The starting design is a 94-residue minibinder with three helices, modelled against the ribosome association toxin RatA from Alphaproteobacteria.

Target sequence, possibly one domain of the protein: MPKSHQKKNLAYNAVDLFDIVIDIEKYSDFIPWCSKSKIISKKRNKIIADLVISYKFINETFRSYVDYDKKKLSIYINYTEGPLKSLITSWKFNKITNKKTEVIFDIEIKFKFWVFNNLLKKFFSQIEKKMINAFEKRAKEILSKNS

Starting design: NNFFSSLSSRRRRRLLPAILKSARRVFAMLAAFLADDDDEEEEEERAEEIKEVLIKEMRKMKKKIGDEEEREIFEEAIREFRAREDRLMREERQ

Predicted structure:
Amino acid sequence: MPKSHQKKNLAYNAVDLFDIVIDIEKYSDFIPWCSKSKIISKKRNKIIADLVISYKFINETFRSYVDYDKKKLSIYINYTEGPLKSLITSWKFNKITNKKTEVIFDIEIKFKFWVFNNLLKKFFSQIEKKMINAFEKRAKEILSKNS
Amino acid sequence: NNFFSSLSSRRRRRLLPAILKSARRVFAMLAAFLADDDDEEEEEERAEEIKEVLIKEMRKMKKKIGDEEEREIFEEAIREFRAREDRLMREERQ
Repeated sequence: MPKSHQKKNLAYNAVDLFDIVIDIEKYSDFIPWCSKSKIISKKRNKIIADLVISYKFINETFRSYVDYDKKKLSIYINYTEGPLKSLITSWKFNKITNKKTEVIFDIEIKFKFWVFNNLLKKFFSQIEKKMINAFEKRAKEILSKNS
Repeated sequence: NNFFSSLSSRRRRRLLPAILKSARRVFAMLAAFLADDDDEEEEEERAEEIKEVLIKEMRKMKKKIGDEEEREIFEEAIREFRAREDRLMREERQ
């Protein structure tokens, strides 16, 4: 079952956290596995962006289809290219106080060839942790202020 | 469900290049996601672990093929995948 649901309280404003996740053009600045990020189109609540994921001499471009709701502070992202049958992530930011937020992160991964989905039994939680840690580190870098 | 093993030998052999291309891409994606920024030795150990699990899963798939000659074709392709990835590791170290 290549699917996870996580909740974590972070000491930051909910809108500020939402803004970090939706700022896809900045992903290559702080996401270690992302070497390039480019907005292809941005219209109302929908973004199409290309992300390049790199390891050694290998580069893979993933097209992301983003659907967000700024009122609910939710973001849904679907990636369908490369070896993926589907990769779906969703974020929800629930305000606790102006300086404290419950962050809900969901992820689901399926590969086109079923044989590779068995790898996810071993590596899925680590993938999830790496994704969350990258954004948490970014939040610390740009939101740490006396306010 | 044994969809792969239920295919004809001709269809399985036609899929082999696509499966191997996907294996290289899956390896690269997982290695990138799980890379450790601060420790090259740990990054290499993790990449090797991913490669070993990937090869193990492809060999499990191979074992479901009834025809011995077809299994040999798949085994050789898996060895080529391993050798290529090992060469890439050496080239990066110099």

Helix 1 lies along a largely hydrophobic surface that runs from target F113 and F116 to target W33 and Y55. Helix 2 rests against the target's helical stretch from V115 to Q126, and helix 3 touches target K56. Residues belong to the binder unless marked as the target's. All structures and changes in binding here are computed, not measured. Each variant is made from, and compared with, the working design, meaning the best so far.

## Variant 1

What does M29->I + A32->M do to the starting design?

Prediction: The modelled interface deteriorates. M29 reaches target F62, L84 and F111, whereas the shorter, branched isoleucine keeps only target F62. M32 adds packing against target I31 and I53, which apparently does not compensate.

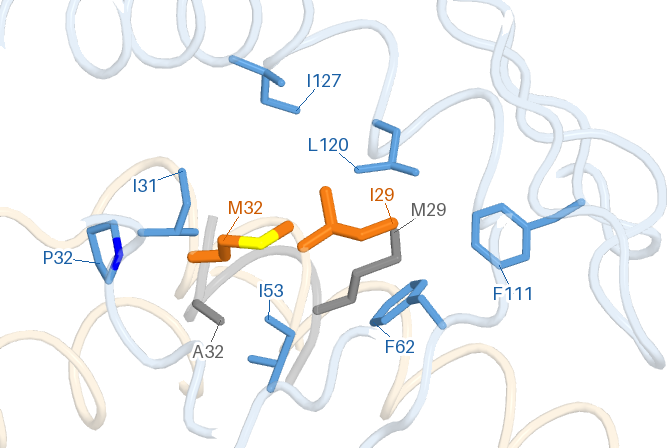
M29->I + A32->M near target I31, I53, F62 and F111, with old side chains gray, new ones orange and target residues blue. Here and below, any dashes link polar atoms that lie close in one sampled model; only those that persist from model to model count as bonds in the text.

## Variant 2

Can isoleucine stand in for leucine in L30->I + L54->I?

Prediction: No, the modelled interface deteriorates. Position 30 trades target I127 for target L120 and F123, and position 54 loses target F116. Isoleucine branches closer to the backbone than leucine, so shape may matter as much as hydrophobicity.

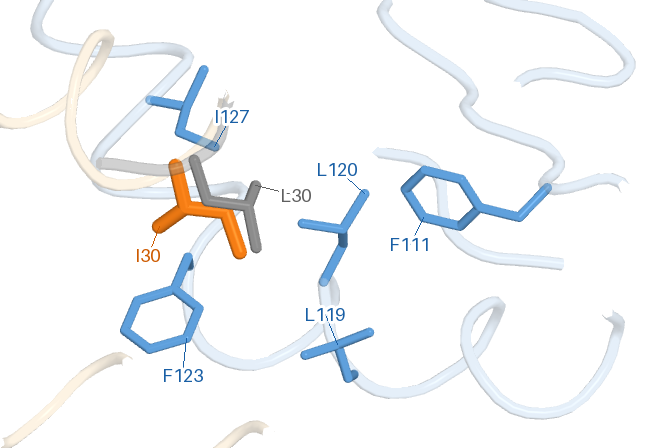
L30->I among target L119, L120, F123 and I127.

## Variant 3

How does I19->M + A32->L fare?

Prediction: This pair makes the modelled interface deteriorate. M19 stays against target F113. L32 reaches target I31 and I53 where alanine only grazed the surface, but the binder shifts and R25 leaves target G82 and P83. The extra bulk may displace helix 1.

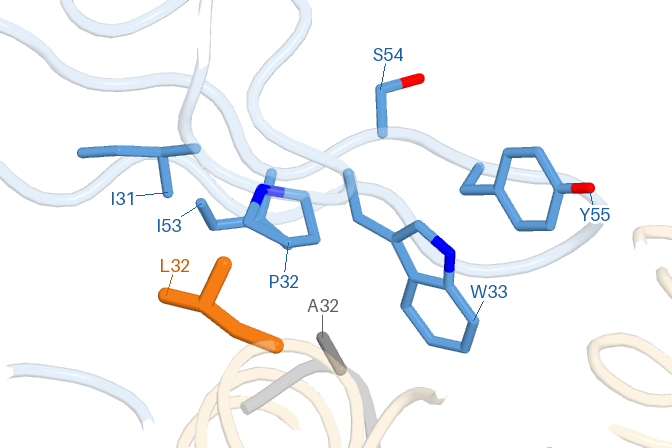
A32->L beside target I31, W33 and I53.

## Variant 4

What follows from A23->Q + F27->I + R46->Y?

Prediction: The modelled interface deteriorates sharply. Y46 preserves the hydrogen bond to target Q126 and adds target F123, but I27 loses phenylalanine's contact with target Y55. Q23 still meets target F116, now with a polar side chain. The lost aromatic pairing and the added polarity are both plausible causes.

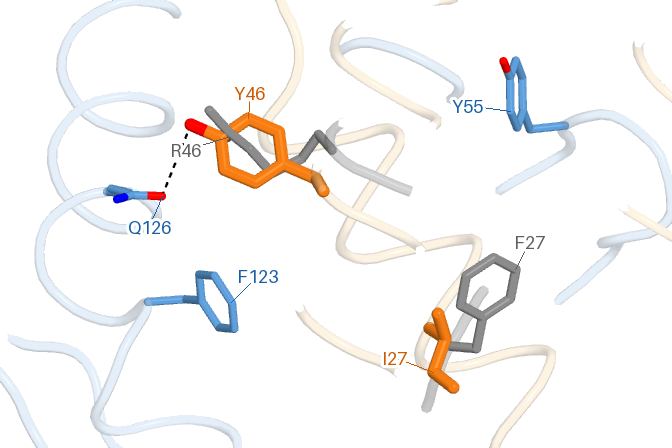
R46->Y + F27->I with target Y55, F123 and Q126.

## Variant 5

Where does A32->V + D36->Y + E49->D lead?

Prediction: It leads to a deterioration of the modelled interface. V32 settles against target W33, I53 and Y55, and Y36 meets target P32 and Y55. However, D49 gives up the salt bridge to target K122 and the contact with target F123. Aspartate keeps glutamate's charge but seems to lack its reach.

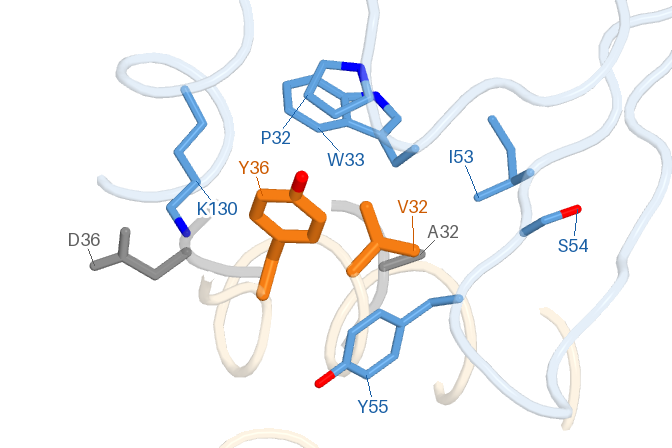
A32->V + D36->Y near target P32, W33, I53 and Y55.

## Variant 6

What is the effect of A18->Y + V53->L + M58->N?

Prediction: The modelled interface deteriorates. Y18 spreads across target G82, P83, K112 and F113, but L53 loses target F123 and the polar N58 loses target F116. Helix 2's cover of these aromatic rings may be worth more than the new loop contacts.

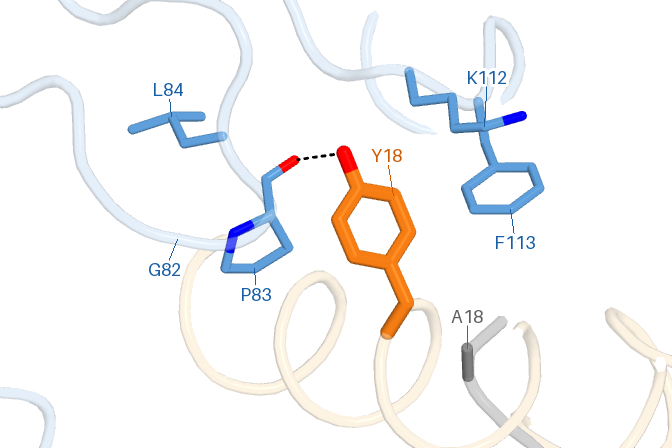
A18->Y beside target G82, P83, K112 and F113.

## Variant 7

How does the site respond to S22->R + L34->F?

Prediction: A large deterioration of the modelled interface follows. R22 keeps target F113 but loses target F116, while F34 exchanges target I127 for target K130. Neighbouring A23 and F33 lose contacts too, suggesting that one or both larger side chains unseat helix 1.

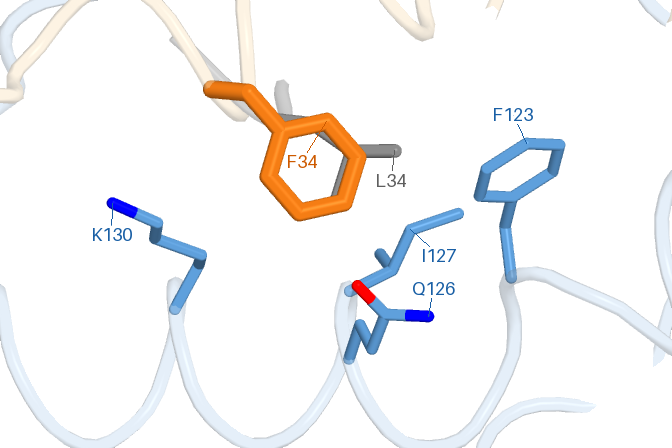
L34->F among target F123, Q126, I127 and K130.

## Variant 8

What happens with A23->D + A31->V + F33->L?

Prediction: The modelled interface deteriorates severely, and the binder can no longer be placed reliably, so its new contacts are unknown. Beforehand, A23 touches target F116, A31 touches target Y55, and F33 sits among target W33, I53, I127 and M131. A charge against target F116 could be costly, but no substitution can be singled out.

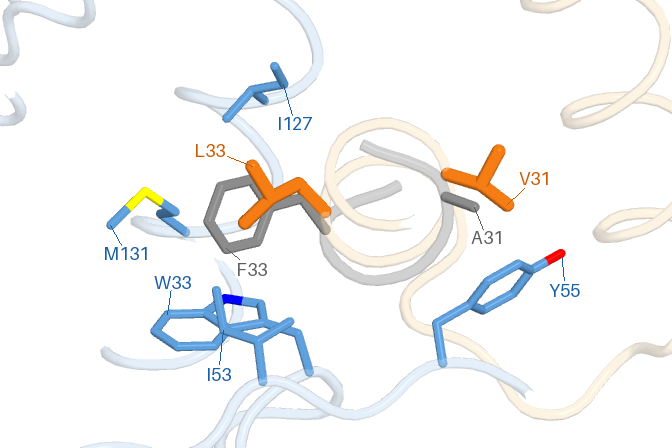
F33->L + A31->V with target W33, I53, Y55 and I127.

## Variant 9

Does A47->N + E49->S + L88->S change the picture?

Prediction: Yes, the modelled interface deteriorates greatly. N47 gains a hydrogen bond to target Y55, and S88 merely brushes target F57. S49 abandons target K122 and F123, while E57 lets go of target N118, so a loosened helix 2 may be responsible.

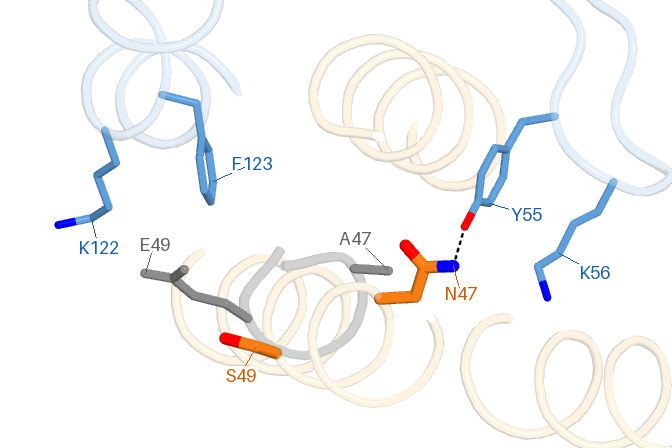
A47->N + E49->S with target Y55, K122 and F123.

## Variant 10

What comes of R46->N + E57->I + E92->D?

Prediction: The modelled interface holds about level. N46 still hydrogen-bonds to target Q126. I57 swaps target N118 and L119 for hydrophobic contact with target V115 and F116, and D92 withdraws from target K56. New salt bridges from D36 and E42 to target K130 may help offset the losses. The variant is not kept.

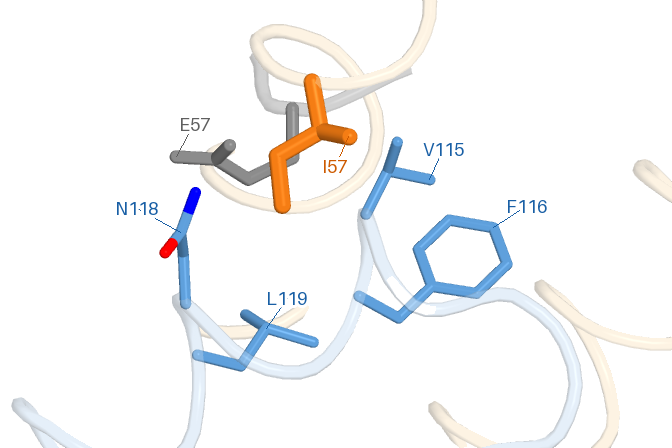
E57->I near target V115, F116, N118 and L119.

## Variant 11

How does V26->S + I50->Y turn out?

Prediction: Here the modelled interface deteriorates steeply. V26 nestles among target P83, F111 and F116, while the small, polar serine retains only target F111. Y50 loses isoleucine's hold on target F123. Both substitutions remove hydrophobic packing, the likely cost.

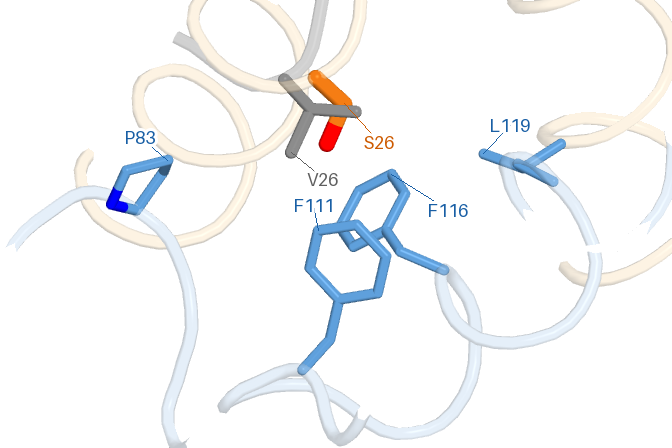
V26->S among target P83, F111 and F116.

## Variant 12

What does A18->I + A28->Y + E43->I bring?

Prediction: The modelled interface deteriorates. Y28 extends alanine's contact with target I58 across target Y55, K56 and F57, while positions 18 and 43 keep their partners. Elsewhere, E49 loses its salt bridge to target K122, and K60 brings a like charge near that lysine. These indirect changes may outweigh the added packing.

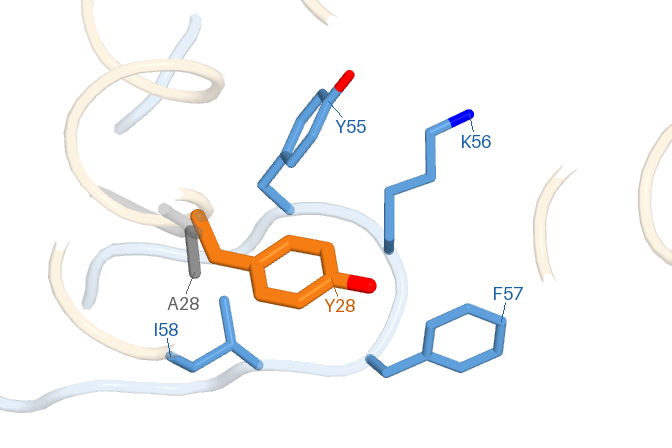
A28->Y against target Y55, K56, F57 and I58.

## Variant 13

Which way does R25->S + F33->I + L54->I move things?

Prediction: The modelled interface is essentially unchanged. S25 replaces the salt bridge to target E60 with a hydrogen bond. I33 keeps target W33 and I127, trading target I53 and M131 for target K130, and I54 loses target F116. The retained contacts seem sufficient, but the starting design remains the working design.

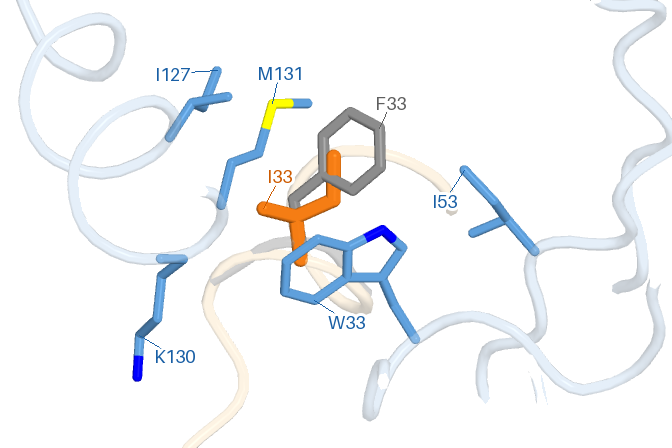
F33->I among target W33, I53, I127, K130 and M131.

## Variant 14

What is the result of S22->D + L88->V?

Prediction: The modelled interface improves. D22 keeps target F113 and F116 and adds target P83. V88 meets target F57, where leucine had no lasting contact, and L15 now reaches target F113. Broader packing on these loops may explain the gain, though neither substitution is tested alone. Both enter the working design.

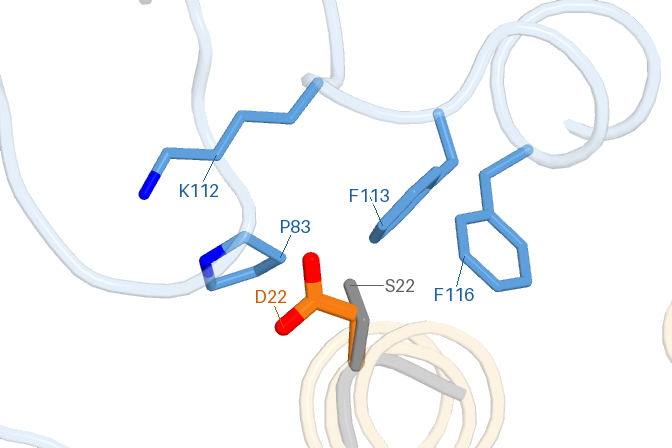
S22->D beside target P83, F113 and F116.

## Variant 15

How does the working design take R25->S + F33->I + M89->I?

Prediction: An improvement in the modelled interface results. S25 again hydrogen-bonds to target E60, and I33 lies against target W33, I127 and K130. Position 89, previously a glancing contact, forms a backbone hydrogen bond to target K56. V88 adds target Y55 and I58, and E43 hydrogen-bonds to target Y55.

Variant 13 shares the first two substitutions without a gain, so context seems to matter, perhaps through a better-seated helix 3. All three are carried forward.

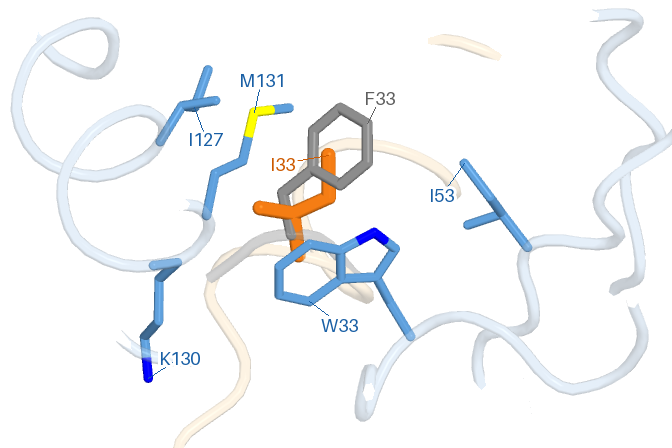
F33->I with target W33, I127 and K130.

## Variant 16

Does F3->L + E91->A make a difference?

Prediction: The modelled interface stays about the same. Position 3 makes no lasting target contact with either side chain. A91 gains a backbone hydrogen bond to target K56 and closer contact with target F57, so the contacts do not explain the flat result. Neither substitution is kept.

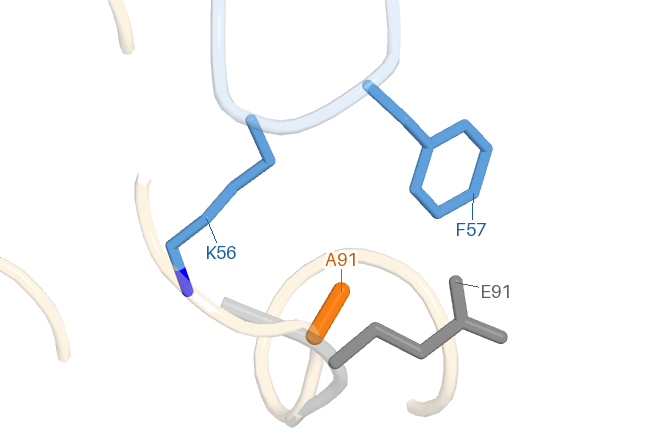
E91->A beside target K56 and F57.

## Variant 17

What happens after F27->D + R87->K?

Prediction: The modelled interface deteriorates. D27 loses target Y55, as does E43's packing, while K87 gives up only a faint touch on target F57. Together with variant 4, this suggests that target Y55 favors an aromatic partner at position 27.

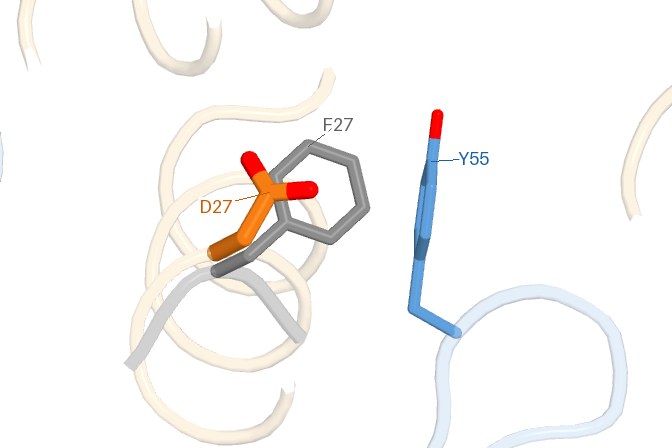
F27->D near target Y55.

## Variant 18

How does L15->R + E92->G + Q94->N fare?

Prediction: With these substitutions the modelled interface deteriorates. The charged R15 only skims target F113, which leucine rested against. Position 92 remains marginal and position 94 unengaged. Lost hydrophobic contact is a plausible cause, and glycine may also loosen the end of helix 3.

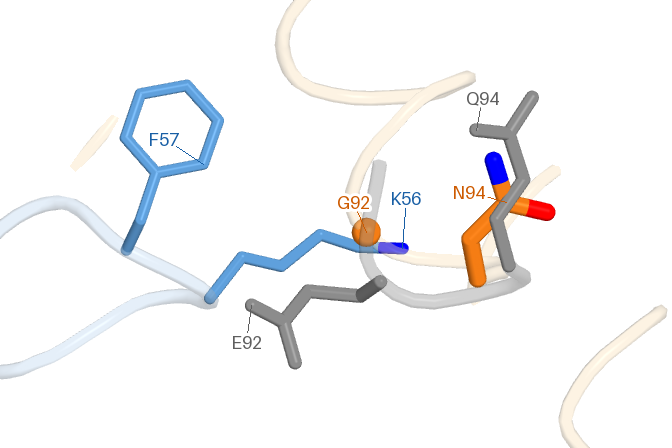
E92->G + Q94->N with target K56 and F57.

## The final design

Variant 15 is the best overall, carrying S22->D + R25->S + F33->I + L88->V + M89->I. Its modelled interface is confidently placed and greatly improved over the start.

Final sequence: NNFFSSLSSRRRRRLLPAILKDARSVFAMLAAILADDDDEEEEEERAEEIKEVLIKEMRKMKKKIGDEEEREIFEEAIREFRAREDRVIREERQ

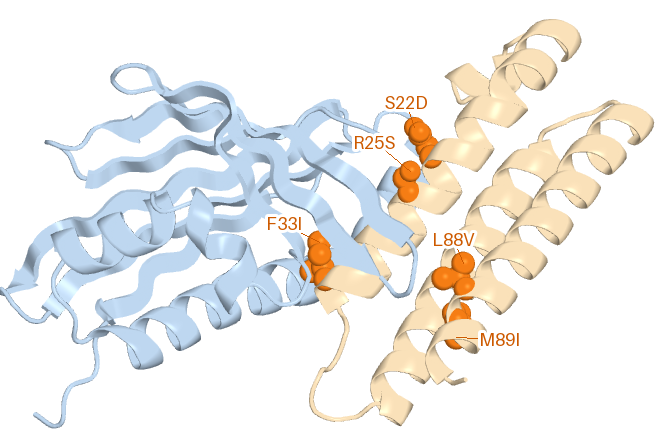
The final complex, with the target pale blue, the binder pale orange and side chains that differ from the start as orange spheres.

## What this target wants

Because substitutions come in groups, preferences at single positions are inferences. The predictions favor a hydrophobic face on helix 1: L15 on target F113, V26 and M29 around target F111, aromatic F27 on target Y55, and L30, I33 and L34 around target I127. Small alanines appear to suit positions 23 and 32, and short polar side chains fit at 22 and 25.

On helix 2, they favor glutamate at 49, long enough to reach target K122, and hydrophobic I50, V53, L54 and M58 over target F116, L119 and F123. On helix 3, they favor V88 and I89 beside target Y55 to I58.

The predictions argue against extra bulk at 32, shorter side chains at 49, losing the ring at 27, and polar replacements at 23, 26 or 58. They also discourage large side chains that add contacts at the expense of existing packing.